# Side-chain requirements for a minibinder against an Asgard peroxiredoxin

The target was a thioredoxin-dependent peroxiredoxin from the Asgard group, a member of a family of peroxide-reducing enzymes. The site comprised a target helix and its neighbouring strands and loops. All structures and binding outcomes were computed, and none was tested experimentally.

Target sequence: MSGGLQTGSKAPDFTLLEAPGKSITLSKELEKGPVVLVFYPADFSSTCQEELCTFRDAIATYNKLGANVFGISVDGIFSHAEFKKKNNLQFPLLSDWEKKTIHDYDIVLPDLAGMKEVAKRSVFVIGQDEVIKYAWVSDNPGKLPPFDKVKKAVEELSK

Starting binder, 74 residues: QSEREKRLLRELERFVELAVERMKAAKTEAEYYQAAHEAERIYQEFYSKSPESMKEPIDEYAQRVYAELEARSQ

Folding the sequences together gives this model.
């Protein structure tokens, strides 16, 4: 097992900063529709860029299915701003600066090239009932999520 | 605001001003992002450890660094 919360678990709530003075609370977002949480280890790595750009290219599809996508890493909001702009990302990146959320989701990667306690690459699809409907967690920072399975999980919620 | 809060805001303003000055004076992207990263660390420390009454003023100062980042990406 790569760790991480499993399908059927209640998704831990959080309030994380997107930008100065702008925070996102998971439970409030779930009132609007399903949520896709995309956890990644660090801004500006090539694998993280490829992953988030793939979600960027699919964002209209997720939004048409009623789901909102949020990227999460332990990087700060200034780093996220540059990362979003460099890659033209059109969905929020949330800062787990205090690292509480990666612990709550059981996805802590203890060390990545000297960076202590970053997020394992993972995807959680969460329903409006606050239950995890799909979970993918990887111990390998270089492994991309199965994008087709993530999309299918969201499609199942829209039915 | 209390005298303690006013001192904290002045300290934060000084750190933010230095960070913006270093970002504007940077000759390489590495220097630029090092200055922005230091500003980020200070902002996050102040934000997470400050009482609720301080969060809006802290965010106002953070927006000055954020604006510099937006301007450079042009």
């Amino acid at each position: 097992m790569s760790g991480g919360l499993q399908t059927g678990s209640k998704a831990p709530d959080f309030t994380l900063l997107e930008a100065p003075g702008k925070s996102i609370t998971l439970s409030k977002e779930l009132e609007k529709g399903p949520v896709v949480l995309v956890f990644y280890p660090a801004d500006f790595s090539s694998t993280c860029q490829e992953e988030l750009c793939t979600f960027r290219d699919a964002i209209a599809t997720y939004n048409k299915l009623g789901a909102n996508v949020f990227g999460i890493s332990v990087d700060g909001i200034f780093s996220h701003a540059e990362f979003k702009k460099k890659n033209n990302l059109q969905f929020p990146l949330l800062s787990d600066w205090e690292k509480k959320t990666i612990h709550d989701y059981d996805i802590v990667l203890p060390d990545l090239a000297g960076m202590k306690e970053v997020a394992k690459r993972s995807v959680f699809v969460i329903g409006q009932d606050e239950v995890i409907k799909y979970a993918w967690v990887s111990d390998n920072p270089g492994k991309l999520p199965p994008f087709d399975k993530v999309k299918k999980a969201v499609e199942e919620l829209s039915k | 605001q209390s005298e303690r809060e006013k001192r904290l805001l002045r300290e934060l303003e000084r750190f933010v001003e230095l960070a913006v000055e270093r970002m504007k004076a940077a000759k390489t992207e590495a220097e630029y992002y090092q200055a922005a990263h230091e500003a980020e660390r200070i902002y996050q420390e102040f934000y997470s450890k400050s009482p609720e009454s301080m969060k809006e003023p802290i965010d106002e100062y953070a927006q000055r660094v954020y604006a510099e980042l937006e301007a450079r990406s042009q």

The binder approached through its second and third helices, facing target residues including P20, I77, F78, E82 and W97. Each candidate was derived from, and compared with, the best design so far, termed the parent sequence.

## 1. Candidate Y66D/L69H

For Y66D with L69H, the computed binding was much weaker. In the parent's third helix, Y66 had rested against target A19, P20, F78 and A81, and L69 against target F78 and E82. No reliable pose emerged, plausibly because polar groups had replaced this hydrophobic cover. Neither substitution was kept.

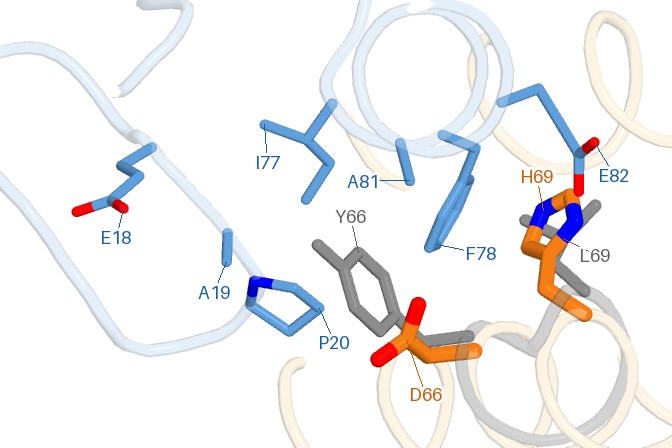
Y66D and L69H near target P20, F78 and E82, with old side chains gray, new ones orange and target residues blue. Here and below, any dashes link polar atoms that lie close in one sampled model; the description keeps to bonds found in a majority of the models.

## 2. Candidate E40R/Q63R

With E40R and Q63R in place, the binder was predicted to fall far short of its parent, and could not be placed with confidence. Binder E40, in the second helix, had hydrogen-bonded to the backbone of target I77, F78 and S79, whereas Q63 merely lay against target P20. Backbone amides at the start of a helix suit a carboxylate, making E40R the likelier cause. Both were discarded.

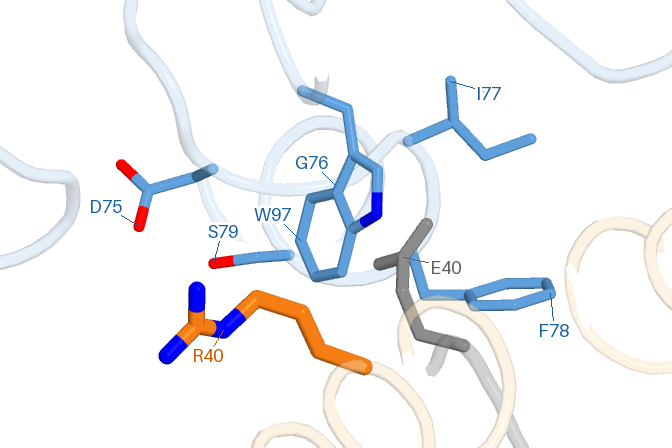
E40R beside target G76, I77, F78, S79 and W97.

## 3. Candidate Y33R/A39I

The Y33R/A39I variant probably bound better, according to the prediction. In the second helix, Y33 had hydrogen-bonded to target E82, whereas R33 only grazed target F44. Binder A39 had scarcely reached target F78, but the larger I39 packed against it, and binder Y32 gained contact with target E82. Added hydrophobic burial may have outweighed the contacts lost, although neither substitution was tested alone. Both were carried forward.

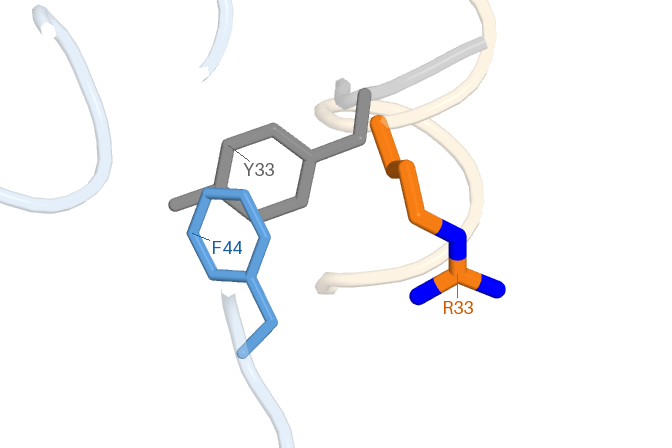
Y33R near target F44, with the old binder superposed on the new pose.

## 4. Candidate Q44R

Once edited by Q44R, the binder was expected to bind far more strongly. Q44, in the second helix, had packed against target W97; arginine preserved that contact and added a hydrogen bond to target S95. Its long chain and terminal guanidinium presumably served the aromatic ring and the polar partner together. Binder E40 also regained packing with target I77, and binder R72 formed a salt bridge with target E82. Q44R joined the parent sequence.

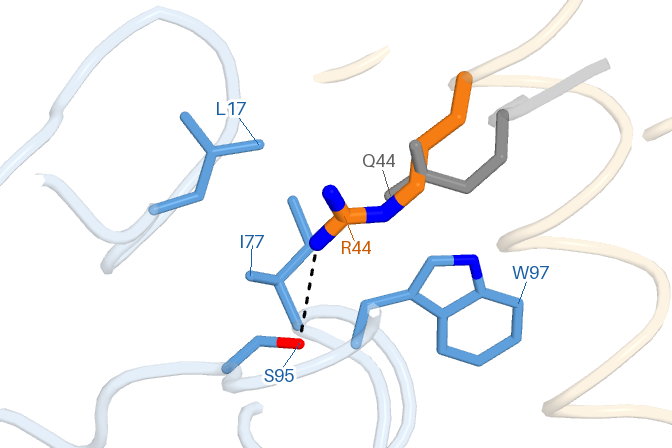
Q44R with target L17, I77, S95 and W97.

## 5. Candidate Q63M

Variant Q63M behaved in the model much like its parent. Methionine gave up the hydrogen bond from this third-helix position to the backbone of target P20, but packed against target P20 and K22. The exchange appeared roughly even, and Q63 was retained.

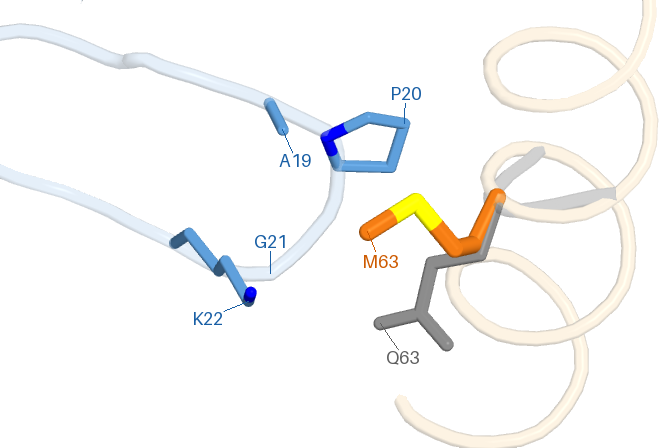
Q63M beside target A19, P20, G21 and K22.

## 6. Candidate E40I/Q74D

As for E40I with Q74D, predicted binding suffered severely, leaving no dependable pose. Isoleucine could not reproduce the hydrogen bonds from binder E40 to the backbone of target I77 and F78. Since the terminal Q74 had only brushed target K85, the lost carboxylate was the more plausible explanation. The parent stood.

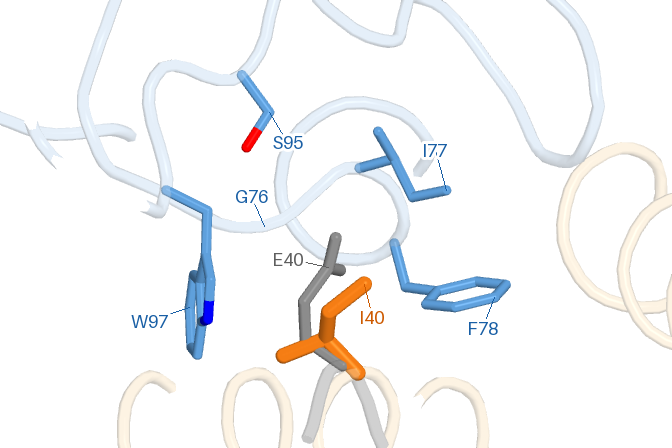
E40I among target G76, I77, F78, S95 and W97.

## 7. Candidate E70Q

The calculation for E70Q gave essentially unaltered binding. Late in the third helix, E70 had formed a salt bridge with target K84, while the neutral glutamine lay against target A81. The ion pair evidently contributed little, perhaps because water competed for it. E70 was retained.

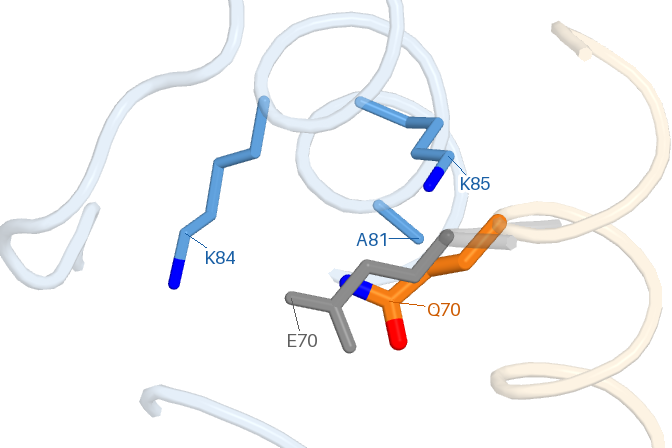
E70Q near target A81, K84 and K85.

## 8. Candidate Y66D/Q74R

Carrying Y66D and Q74R, the binder underperformed its parent in the prediction. Binder D66 formed a salt bridge with target K85 but surrendered the tyrosine's packing against target A19, P20, I77, F78 and A81. Binder R74 made no stable contact. A charge pair seemed a poor replacement for a broad aromatic surface, although Y66D was not isolated. Neither was adopted.

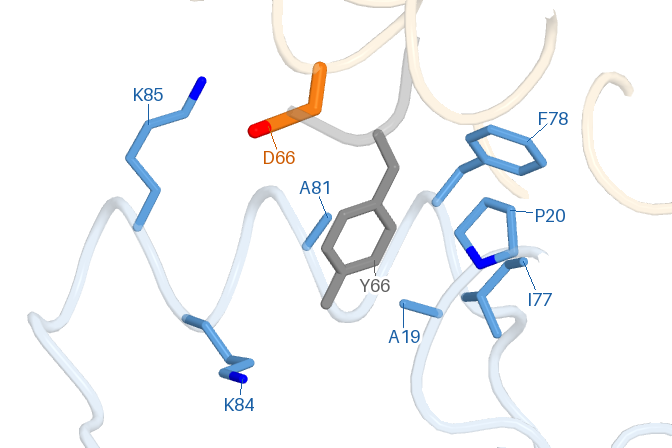
Y66D with target P20, I77, F78, A81 and K85.

## 9. Candidate R44V

The R44V variant was predicted to bind much worse. Valine still touched target W97 but could not hydrogen-bond to target S95. Nearby, binder E40 lost its hydrogen bond to the target F78 backbone, and both E40 and Y43 lost packing with target I77. The arginine, which was retained, therefore appeared to support its neighbours as well.

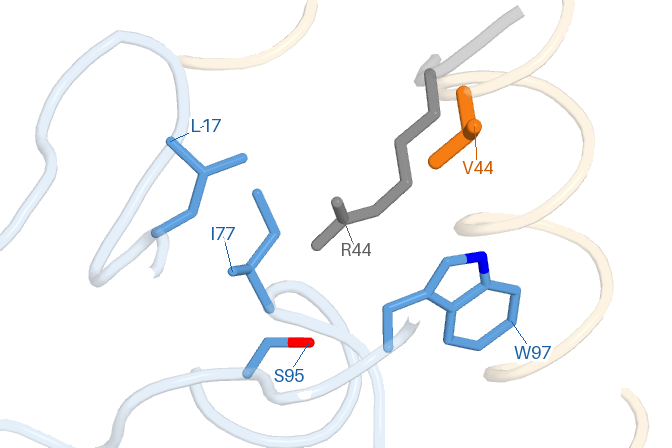
R44V with target L17, I77, S95 and W97.

## 10. Candidate R44G/L69R

When edited by R44G and L69R, the binder was expected to bind far less strongly, and no credible complex was obtained. Glycine removed the side chain that had engaged target S95 and W97, while arginine introduced charge where leucine had met target F78. Either could have been damaging, and both were rejected.

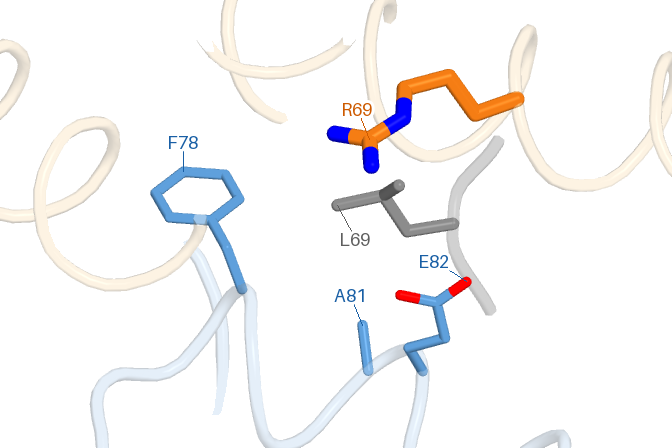
L69R near target F78, A81 and E82, with the variant superposed on the earlier design's pose.

## 11. Candidate A36L/L69V

Variant A36L/L69V behaved as an improved binder in the model. In the second helix, A36 had touched target S79, whereas L36 reached target F78 and E82. In the third, the shorter V69 left target F78 and met E82. Leucine at 36 may thus have taken over coverage of the ring, though the individual contributions were unresolved. Both entered the parent sequence.

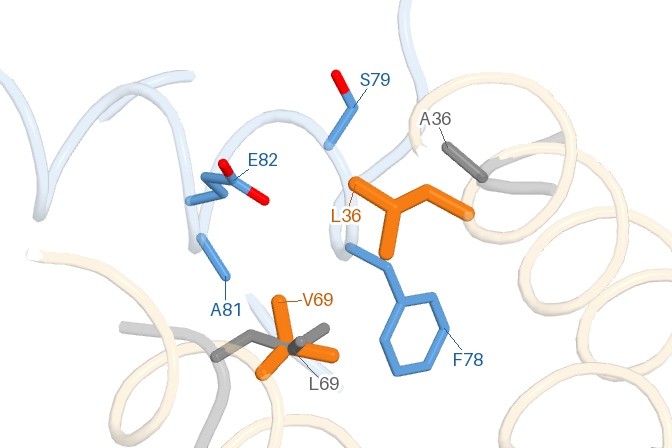
A36L and L69V around target F78, S79, A81 and E82.

## 12. Candidate Q74N

In the case of Q74N, predicted binding was largely unaffected. The binder's last residue exchanged a faint contact with target K86 for one with K85, consistent with a peripheral role. Q74 was retained.

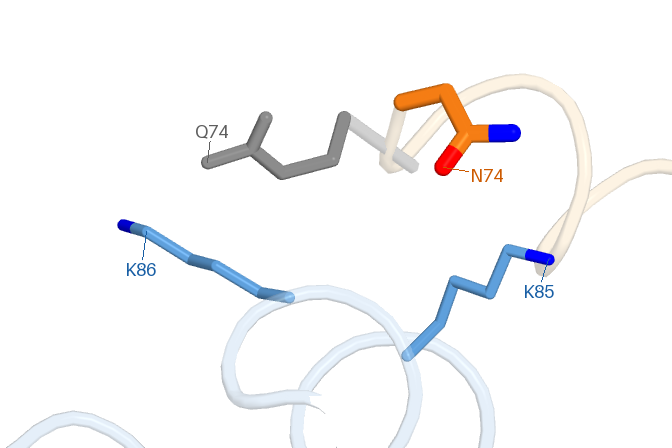
Q74N near target K85 and K86.

## 13. Candidate Y43F/Q63R

Computed binding for Y43F with Q63R was about unchanged. Binder Y43 had packed against target L17, P20, I77 and F78, while F43 kept only F78. Binder R63 still lay against target P20, without the backbone hydrogen bond. The contacts did not explain why these losses were tolerated, but the result further implicated E40R in candidate 2. The parent stood.

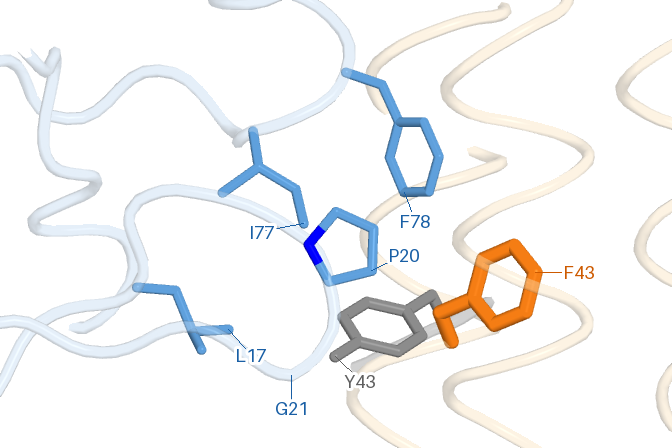
Y43F with target L17, P20, I77 and F78.

## 14. Candidate R44K/A62E

With R44K and A62E in place, the binder was modelled as greatly inferior to its parent. Lysine preserved the positive charge and the contact with target W97, but not the hydrogen bond to target S95. In the third helix, A62 had touched target P20, and E62 brought a carboxylate against both P20 and F78. The missing guanidinium, the charge on a nonpolar surface, or both may have been responsible. Neither substitution was kept.

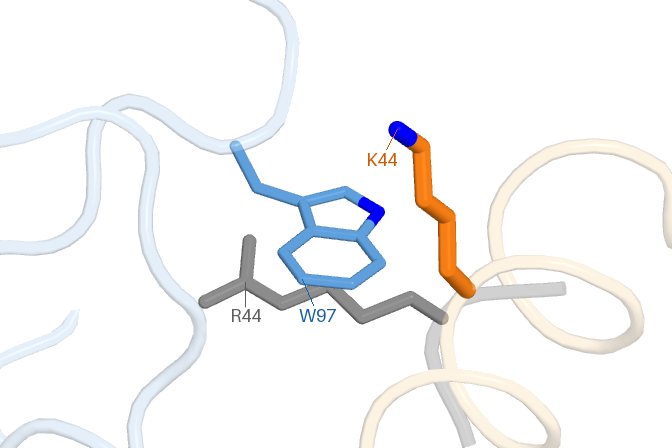
R44K beside target W97, with the old binder superposed on the new pose.

## 15. Candidate E40K

The E40K variant probably bound far worse, as the prediction yielded no trustworthy pose. Lysine could not accept the hydrogen bonds that glutamate had received from the target I77 and F78 backbone. This single substitution supported the inference that arginine and isoleucine had fared poorly here for the same reason. E40 was retained.

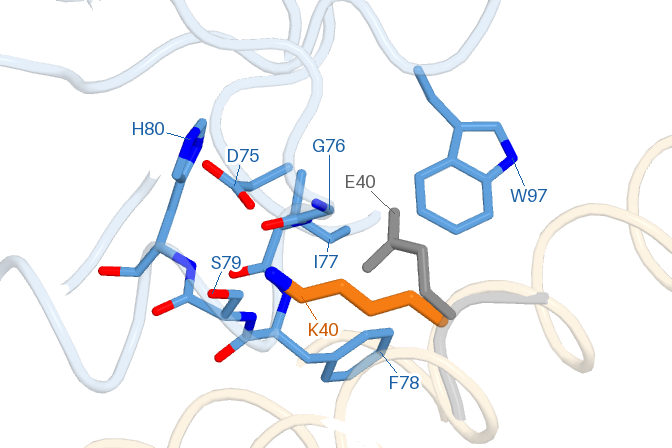
E40K near target G76, I77, F78 and W97, with the variant superposed on the earlier design's pose.

## 16. Candidate E70K

After the substitution E70K, the binder was expected to bind about as strongly as before. In this parent, E70 only skimmed target A81 and K85; K70 packed against A81 and made a backbone hydrogen bond with K85. Charge at this position seemed to matter little, and the parent was unchanged.

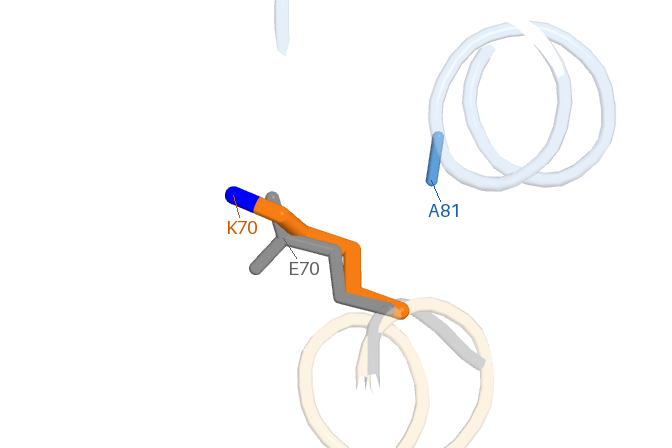
E70K beside target A81.

## The final design and the target's preferences

The best design was candidate 11, carrying Y33R, A36L, A39I, Q44R and L69V. Its interface was modelled with confidence, and its predicted binding far exceeded that of the starting binder.

Final sequence: QSEREKRLLRELERFVELAVERMKAAKTEAEYRQALHEIERIYREFYSKSPESMKEPIDEYAQRVYAEVEARSQ

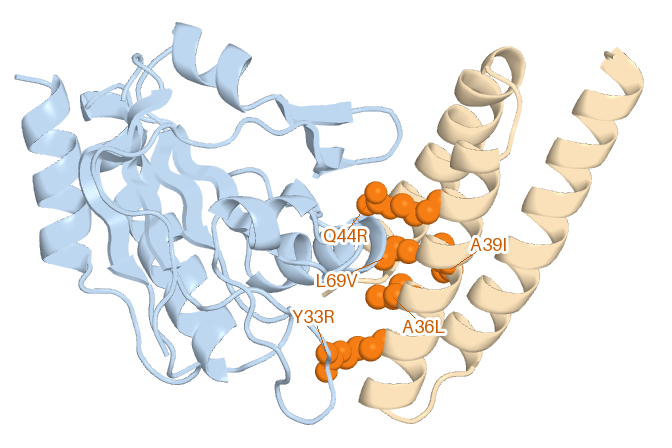
The final complex, with the target pale blue, the binder pale orange and side chains differing from the start shown as orange spheres.

The predictions favored two polar anchors on the binder's second helix: glutamate at 40, accepting hydrogen bonds from the target I77 and F78 backbone, and arginine at 44, spanning target S95 and W97. They also favored hydrophobic enclosure of target F78 by binder L36, I39, V65 and aromatic residues at 43 and 66, with V69 alongside, although this evidence came from paired substitutions and modelled contacts. Binder positions 63, 70 and 74 tolerated variation.

On the same predictions, the changes to avoid were a basic or aliphatic residue at binder position 40, replacement of R44 and, less certainly, charged or polar groups at 62, 66 or 69, beside the target's nonpolar patch around P20 and F78.